# Design review: a nanobody against a bacterial response regulator

The target is a bacterial response regulator, possibly a single domain of it.

Target sequence: MTLGSQRRALIVEDEYLFAMSLAVDMQALGFDTCDVAANAQDAFLQAMENLPDIVLMDVNLEGGREGIEAARWLREVGDVPVVFVTAYTDRDTVERIHEQVPDAPVIAKTLYRERLPSVVAAVQASW

Starting nanobody, numbered sequentially along the chain: QVQLVESVGGLVQPGDSLRLSCAASGPRFNWPLIAWFRQVPGKEREFVSHILPGDETNYADSVEGRFTISRDSAKRTVYLQMNTLAPEDTAAYYCAASLLLVDDLRPVEVFSSWGQGTLVTVSS

Computed backbone of the complex, before any changes:
Amino acid sequence: MTLGSQRRALIVEDEYLFAMSLAVDMQALGFDTCDVAANAQDAFLQAMENLPDIVLMDVNLEGGREGIEAARWLREVGDVPVVFVTAYTDRDTVERIHEQVPDAPVIAKTLYRERLPSVVAAVQASW
Amino acid sequence: QVQLVESVGGLVQPGDSLRLSCAASGPRFNWPLIAWFRQVPGKEREFVSHILPGDETNYADSVEGRFTISRDSAKRTVYLQMNTLAPEDTAAYYCAASLLLVDDLRPVEVFSSWGQGTLVTVSS
């Protein structure tokens, strides 16, 4: 997976319009394919069928913190880089993320446009 | 977990310069926020400087113009160049890292990984 390769992002977010906004931004960052999953099970199935190069994960899926567990599973099955983009940046939530997926960055949803380019670049460089 | 190791500090004279380094080790290092803090005994840790992805840098007012933070991504190392040192710069200096990007990135609570600290003494 190097120069000239098609890059795939998987966006796990149940708010459709926000997911599309993330997809547009990821396309601008060079991800030719940007797929959306609205829940953890769909994210897992899509990743197993075609492993993405990066996952953008919302913590709160279907009213809970299912995104944290989903990220842990994706890391276990495919060693996939994960970036959380979430409205839930309280101490308890961040501590749980660090326990389950200790190397995943967390971006507040209100800052995604500003921070996503640099965070994605840093993740790609270290992966 | 990433481990952060600060370089050895030192004893210097007022006006001297000293460069600290913070090396990250571990299977992966993709932490977007690296910072330096310092602490004088009996006081809380205070923000000194941080560097974000894309090499955006910010400094505490007390060190701006004298200290420079930089990053060497190939070596997974962040540096703090400290010029024009004064006795008030005497402190334990800590490297810290965070995966969390929120509006205010200076509070100690933002950082989840910390080095063990290194002492810098500027004689009076």

The structures and binding effects described here, however plausible, were computed rather than measured.

## CDR3 and the target's strand

The first variant changed binder Ser112 to Ile in CDR3, where the serine only grazed target His98. When introduced into this binder, the mutation had essentially no predicted effect on binding, and it was not kept. The isoleucine packed against His98, but that contact apparently added little.

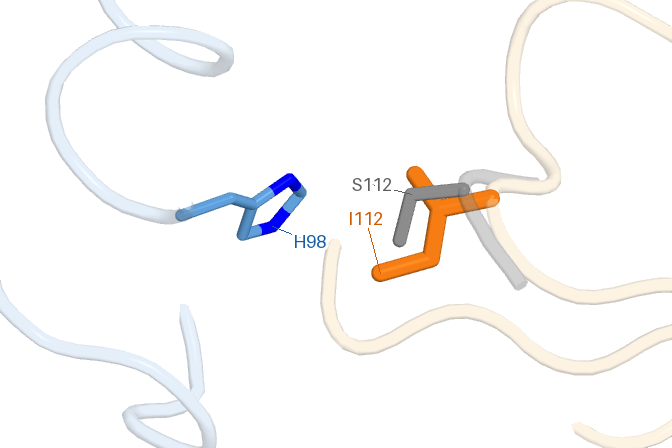
Ser112 to Ile beside target His98, with the old side chain gray, the new one orange and target residues blue. Throughout, dashed lines are the polar contacts of just the one model drawn; the description keeps to bonds found in a majority of the models.

Binder Leu100, which rested against target Thr89, Val94 and Val106, was mutated from Leu100 to Tyr. The bottom line was poorer predicted binding. Tyrosine kept both valines and hydrogen-bonded to target His98 but lost Thr89, suggesting that a flat ring fitted less well than branched leucine.

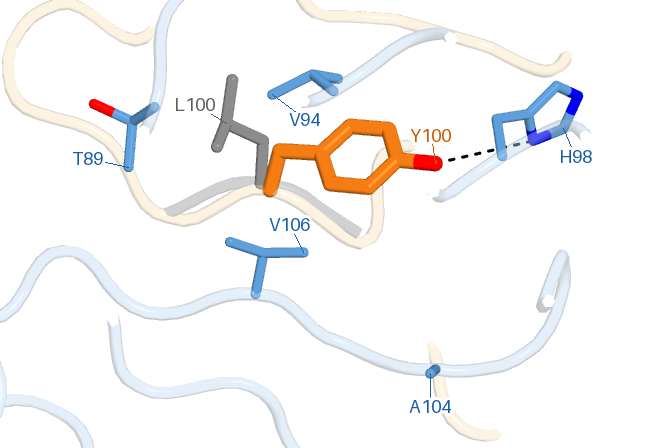
Leu100 to Tyr, with target Thr89, Val94, His98 and Val106.

Next came Leu99 to Tyr. This binder leucine lay against target Asp103, Ala104 and Pro105, and its backbone hydrogen-bonded to that of Val106 in the adjoining strand. Checked in silico, it looked like an upgrade and became the running best. The same contacts persisted, and binder Val2 gained a backbone hydrogen bond to target Asp103. The ring may have covered the loop better, since aromatics stack well on proline.

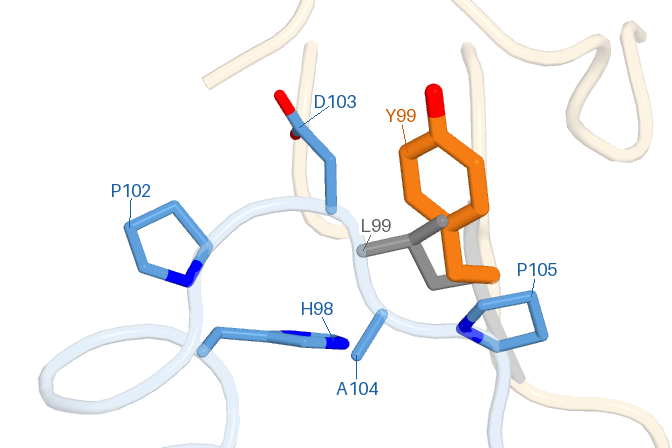
Leu99 to Tyr, with target Asp103, Ala104 and Pro105.

Leu100 to Phe again replaced the binder leucine touching target Thr89, Val94 and Val106. In this binder, it was predicted to impair binding. Like tyrosine, phenylalanine reached target His98 and gave up Thr89, so ring shape, more than the hydroxyl, was the likely problem.

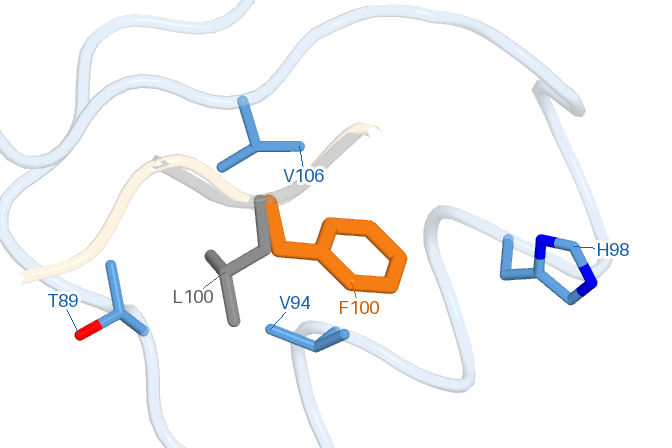
Leu100 to Phe, with target Thr89, Val94, His98 and Val106.

Leu101 to Trp enlarged a binder residue that leaned on target Arg115 and paired its backbone with Val106 and Ala108. The net result was about the same predicted binding, and the leucine stayed. Tryptophan added packing on target Val106, Ile107 and Val119, but binder Glu56 lost its salt bridge to target Arg115, perhaps cancelling the gain.

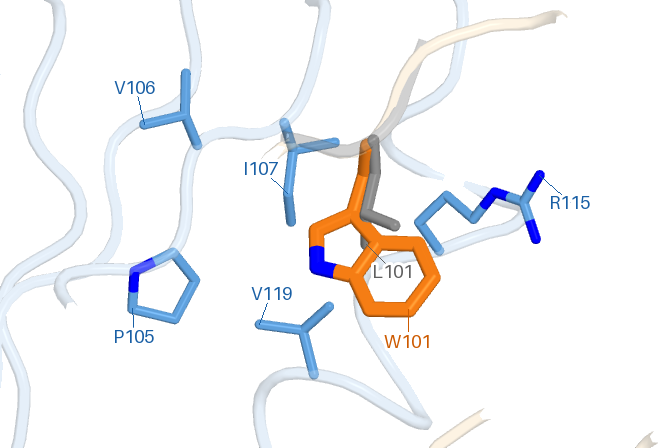
Leu101 to Trp, with target Val106, Ile107, Arg115 and Val119.

## CDR2, CDR1 and the helical face

In CDR2, Pro53 to Asp replaced a binder proline in light contact with target Ser118 and Ala122. In silico, this looked like a major downgrade. Aspartate packed on Ser118, while binder Val2 lost its hydrogen bond to target Asp103. Losing proline's rigidity, or placing a charge against this uncharged patch of helix, could have been responsible.

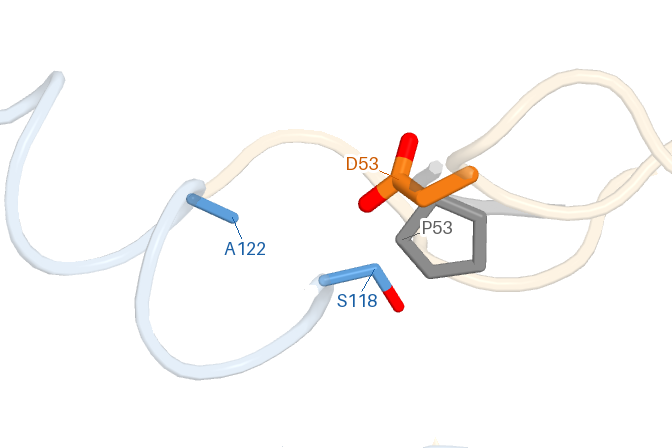
Pro53 to Asp, with target Ser118 and Ala122.

Asn30 to Leu altered a binder CDR1 residue that sat against target Val123. Once introduced, it improved predicted binding and joined Tyr99 in the running best. Leucine touched both Pro105 and Val123 of the target, a nonpolar pair that probably suited it better than an amide. Binder Gly54 gained a backbone hydrogen bond to target Ser118, as did binder Val102 and Asp103 to target Arg115, while the Glu56 salt bridge disappeared.

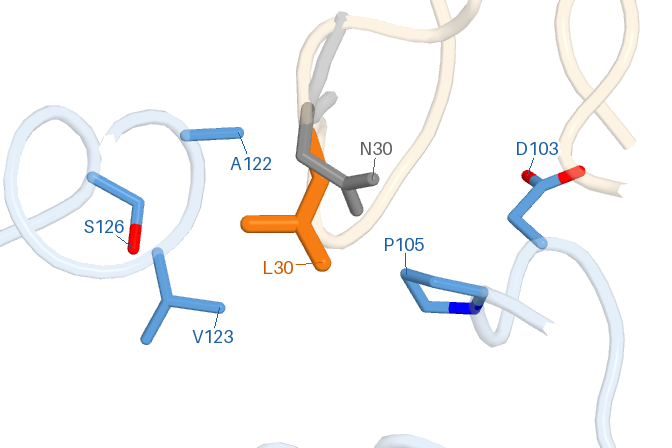
Asn30 to Leu, with target Pro105 and Val123.

Binder Trp31 only brushed target Ala122. For Trp31 to Tyr, the bottom line was weaker predicted binding. Tyrosine skimmed target Ala122 and Ala125, but the bonds from binder Gly54 to target Ser118 and binder Asp103 to target Arg115 were lost. The larger ring may have been supporting neighboring loops.

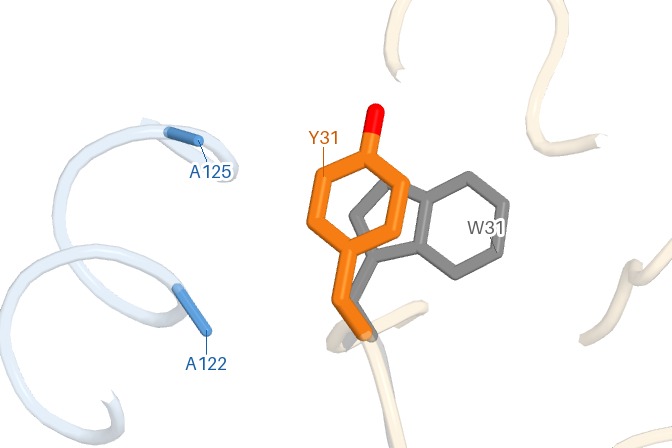
Trp31 to Tyr, with target Ala122 and Ala125.

Pro27 to Ala changed another marginal binder contact, this one with target Asp103. Checked computationally, it looked like a severe downgrade. Alanine touched just as lightly, but contacts shifted elsewhere: binder Phe29 met target Arg75 and Asp79, binder Leu100 left target Thr89, and the Val2 and Gly54 hydrogen bonds vanished. Proline probably held CDR1 in shape.

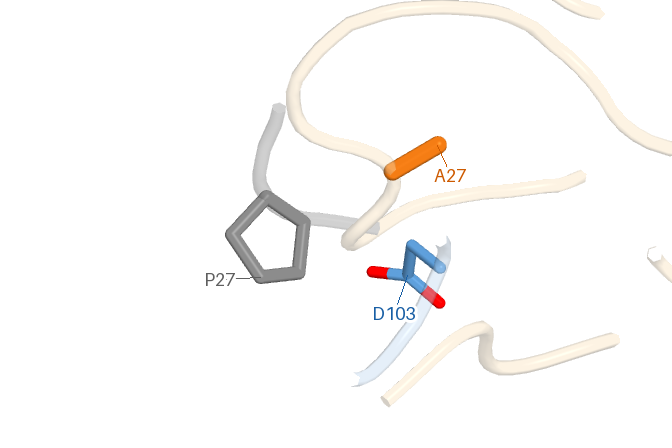
Pro27 to Ala, with target Asp103.

Phe29 to Leu shrank a binder side chain that scarcely reached target Ser126. In this binder, it was predicted to impair binding greatly. Leucine made no lasting target contact, and binder Gly54 lost its bond to target Ser118. The contacts hardly explained so large a drop; the ring may have braced CDR1 internally.

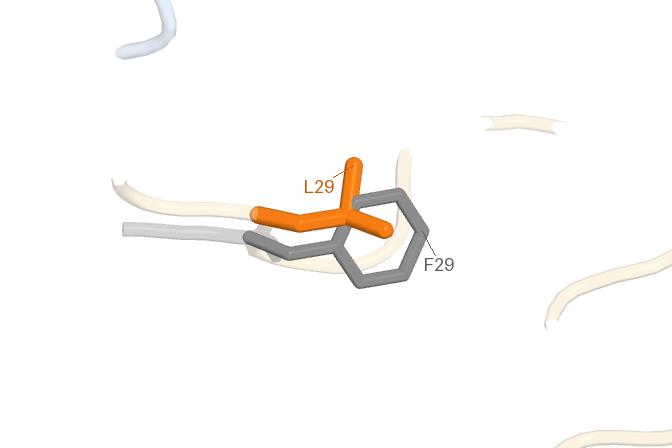
Phe29 to Leu, with no target residue near enough to draw.

Pro53 to Arg put a positive charge on the binder where proline had grazed target Ser118 and Ala122. The upshot was much poorer predicted binding. Arginine packed on both, yet binder Gly54 and Val102 lost their hydrogen bonds to the target. With either charge faring badly, the position seemed to need proline's compact, rigid, nonpolar ring.

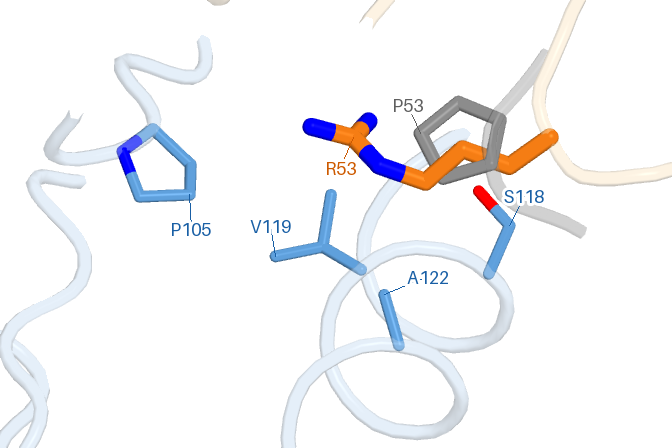
Pro53 to Arg, with target Ser118 and Ala122.

## CDR3 along the target's loop and strand

Tyr99 to Val removed the binder ring lying on target Asp103, Ala104 and Pro105. In silico, it looked like a downgrade. Valine kept the backbone pairing with target Val106 and picked up His98 but lost Pro105, supporting the idea that covering this proline mattered.

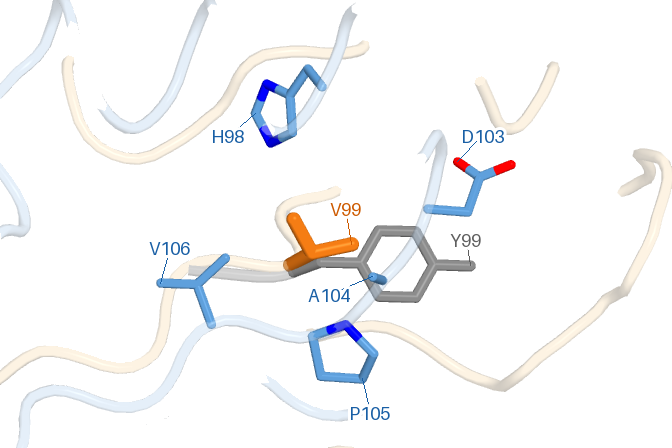
Tyr99 to Val, with target His98, Asp103, Ala104 and Pro105.

Tyr99 to Lys exchanged the same ring, over the same target loop, for a flexible, charged chain. Its introduction sharply impaired predicted binding. The complex could not be modelled reliably, so any reason was tentative, but nearby target Asp103 apparently did not make a positive charge welcome.

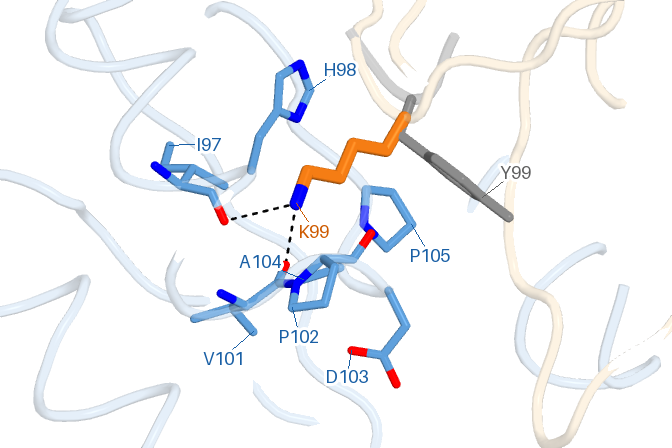
Tyr99 to Lys, with target Asp103, Ala104 and Pro105.

Leu101 to Trp was tried again, now with Leu30 present. Binder Leu101 touched target Ile107, Arg115 and Val119 and paired with the strand. The bottom line was improved predicted binding, and Trp101 entered the running best. It kept those contacts and added packing on target Val106 and Ser118; binder Pro53 settled onto target Ala122, although Gly54 lost its hydrogen bond. The Glu56 salt bridge was already gone, so the extra packing may have cost less than before.

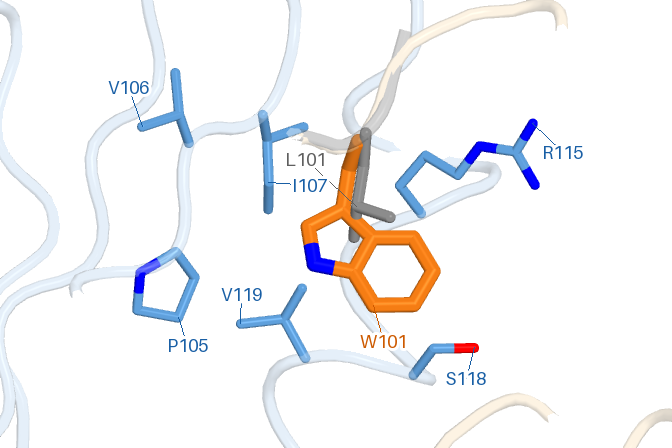
Leu101 to Trp, with target Val106, Ile107, Arg115, Ser118 and Val119.

## The interface rim and core

Phe29 to Val revisited the binder ring at the edge of target Ser126. Checked in silico, it looked like a steep downgrade. No dependable binding arrangement emerged. As with leucine, a smaller aliphatic side chain seemed unable to replace the ring's presumed structural role.

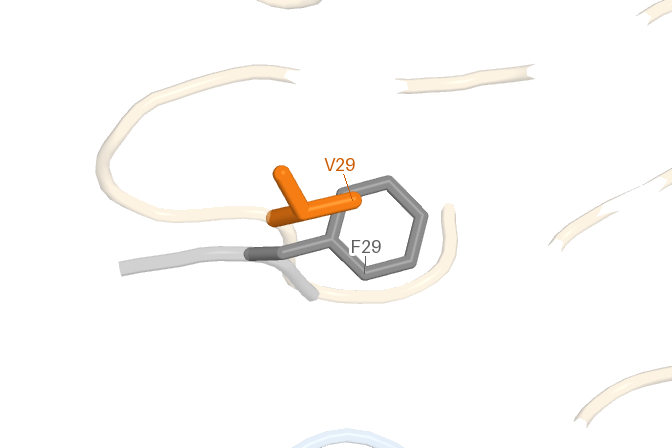
Phe29 to Val, with no target residue within drawing range.

Tyr99 to Lys was repeated alongside Trp101, with the binder tyrosine now resting on target Asp103 and Pro105. In this binder too, it was predicted to impair binding severely. The placement was again uncertain, and the added packing from Trp101 apparently could not compensate for the missing ring.

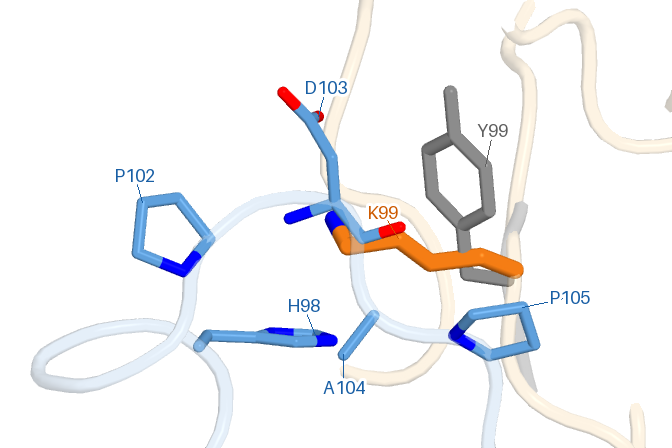
Tyr99 to Lys, with target Asp103, Ala104 and Pro105.

Trp101 to Ile reduced the binder side chain spanning target Val106, Ile107, Arg115, Ser118 and Val119. The net result was far poorer predicted binding. Isoleucine kept the backbone pairing but packed only on Ile107 and Arg115. The Glu56 salt bridge returned, while binder Val102 and Asp103 lost their bonds to target Arg115. This short, beta-branched residue probably underfilled the space between strand and helix.

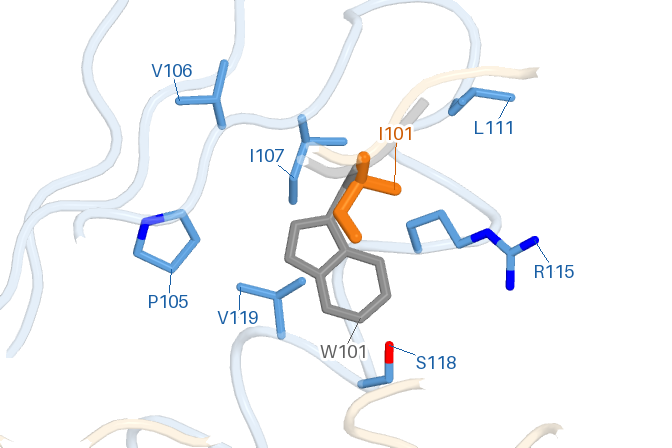
Trp101 to Ile, with target Ile107, Arg115, Ser118 and Val119.

Gly54 to Tyr added a side chain where the binder's CDR2 just reached target Ala121. In silico, it looked like a downgrade. Tyrosine packed on target Ser118 and Ala121, but binder Trp101 lost Ser118. The ring may have crowded the helix or strained a turn suited to glycine.

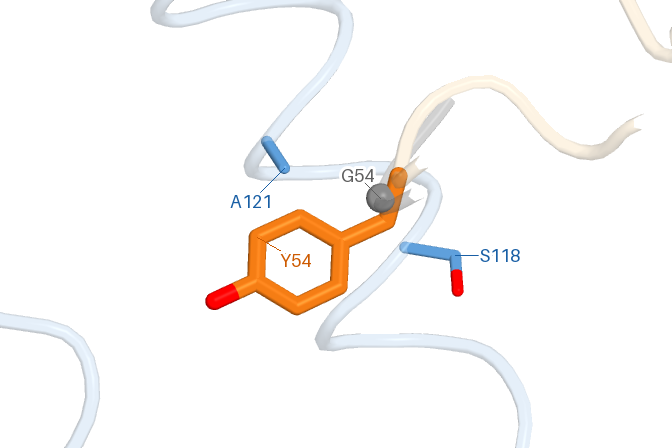
Gly54 to Tyr, with target Ser118 and Ala121.

## What the target favors

The best design overall carried Asn30 to Leu, Leu99 to Tyr and Leu101 to Trp. Its interface was modelled confidently, and its predicted binding was far better than the starting nanobody's.

Final sequence: QVQLVESVGGLVQPGDSLRLSCAASGPRFLWPLIAWFRQVPGKEREFVSHILPGDETNYADSVEGRFTISRDSAKRTVYLQMNTLAPEDTAAYYCAASYLWVDDLRPVEVFSSWGQGTLVTVSS

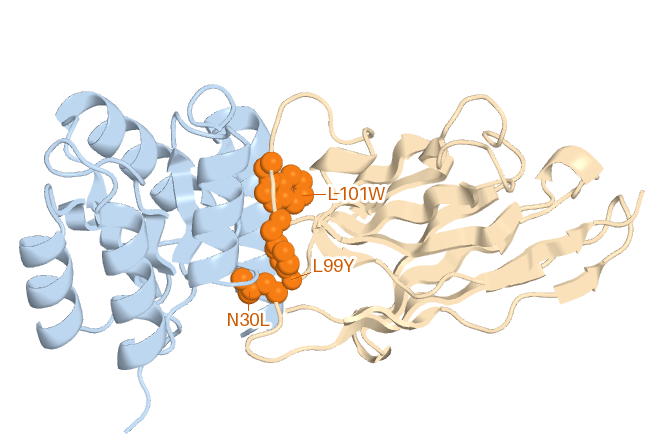
The final complex, with the target pale blue, the binder pale orange and the mutated side chains as orange spheres.

The predictions favored a CDR3 whose backbone paired with target Val106 and Ala108, with an aromatic at binder position 99 over target Pro105, leucine at 100 against Thr89, Val94 and Val106, and tryptophan at 101 between strand and helix. Tryptophan paid off only once leucine at binder position 30 lay against target Pro105 and Val123. Binder Arg28 formed a salt bridge with target Asp79, and binder Val102 and Asp103 hydrogen-bonded to target Arg115, though none of these was mutated.

The predictions disfavored lysine or valine at binder position 99, aromatics at 100, isoleucine at 101, either charge at 53 and bulk at 54. They also favored keeping binder Pro27, Phe29 and Trp31, which made little target contact but probably shaped the loops that carried the interface.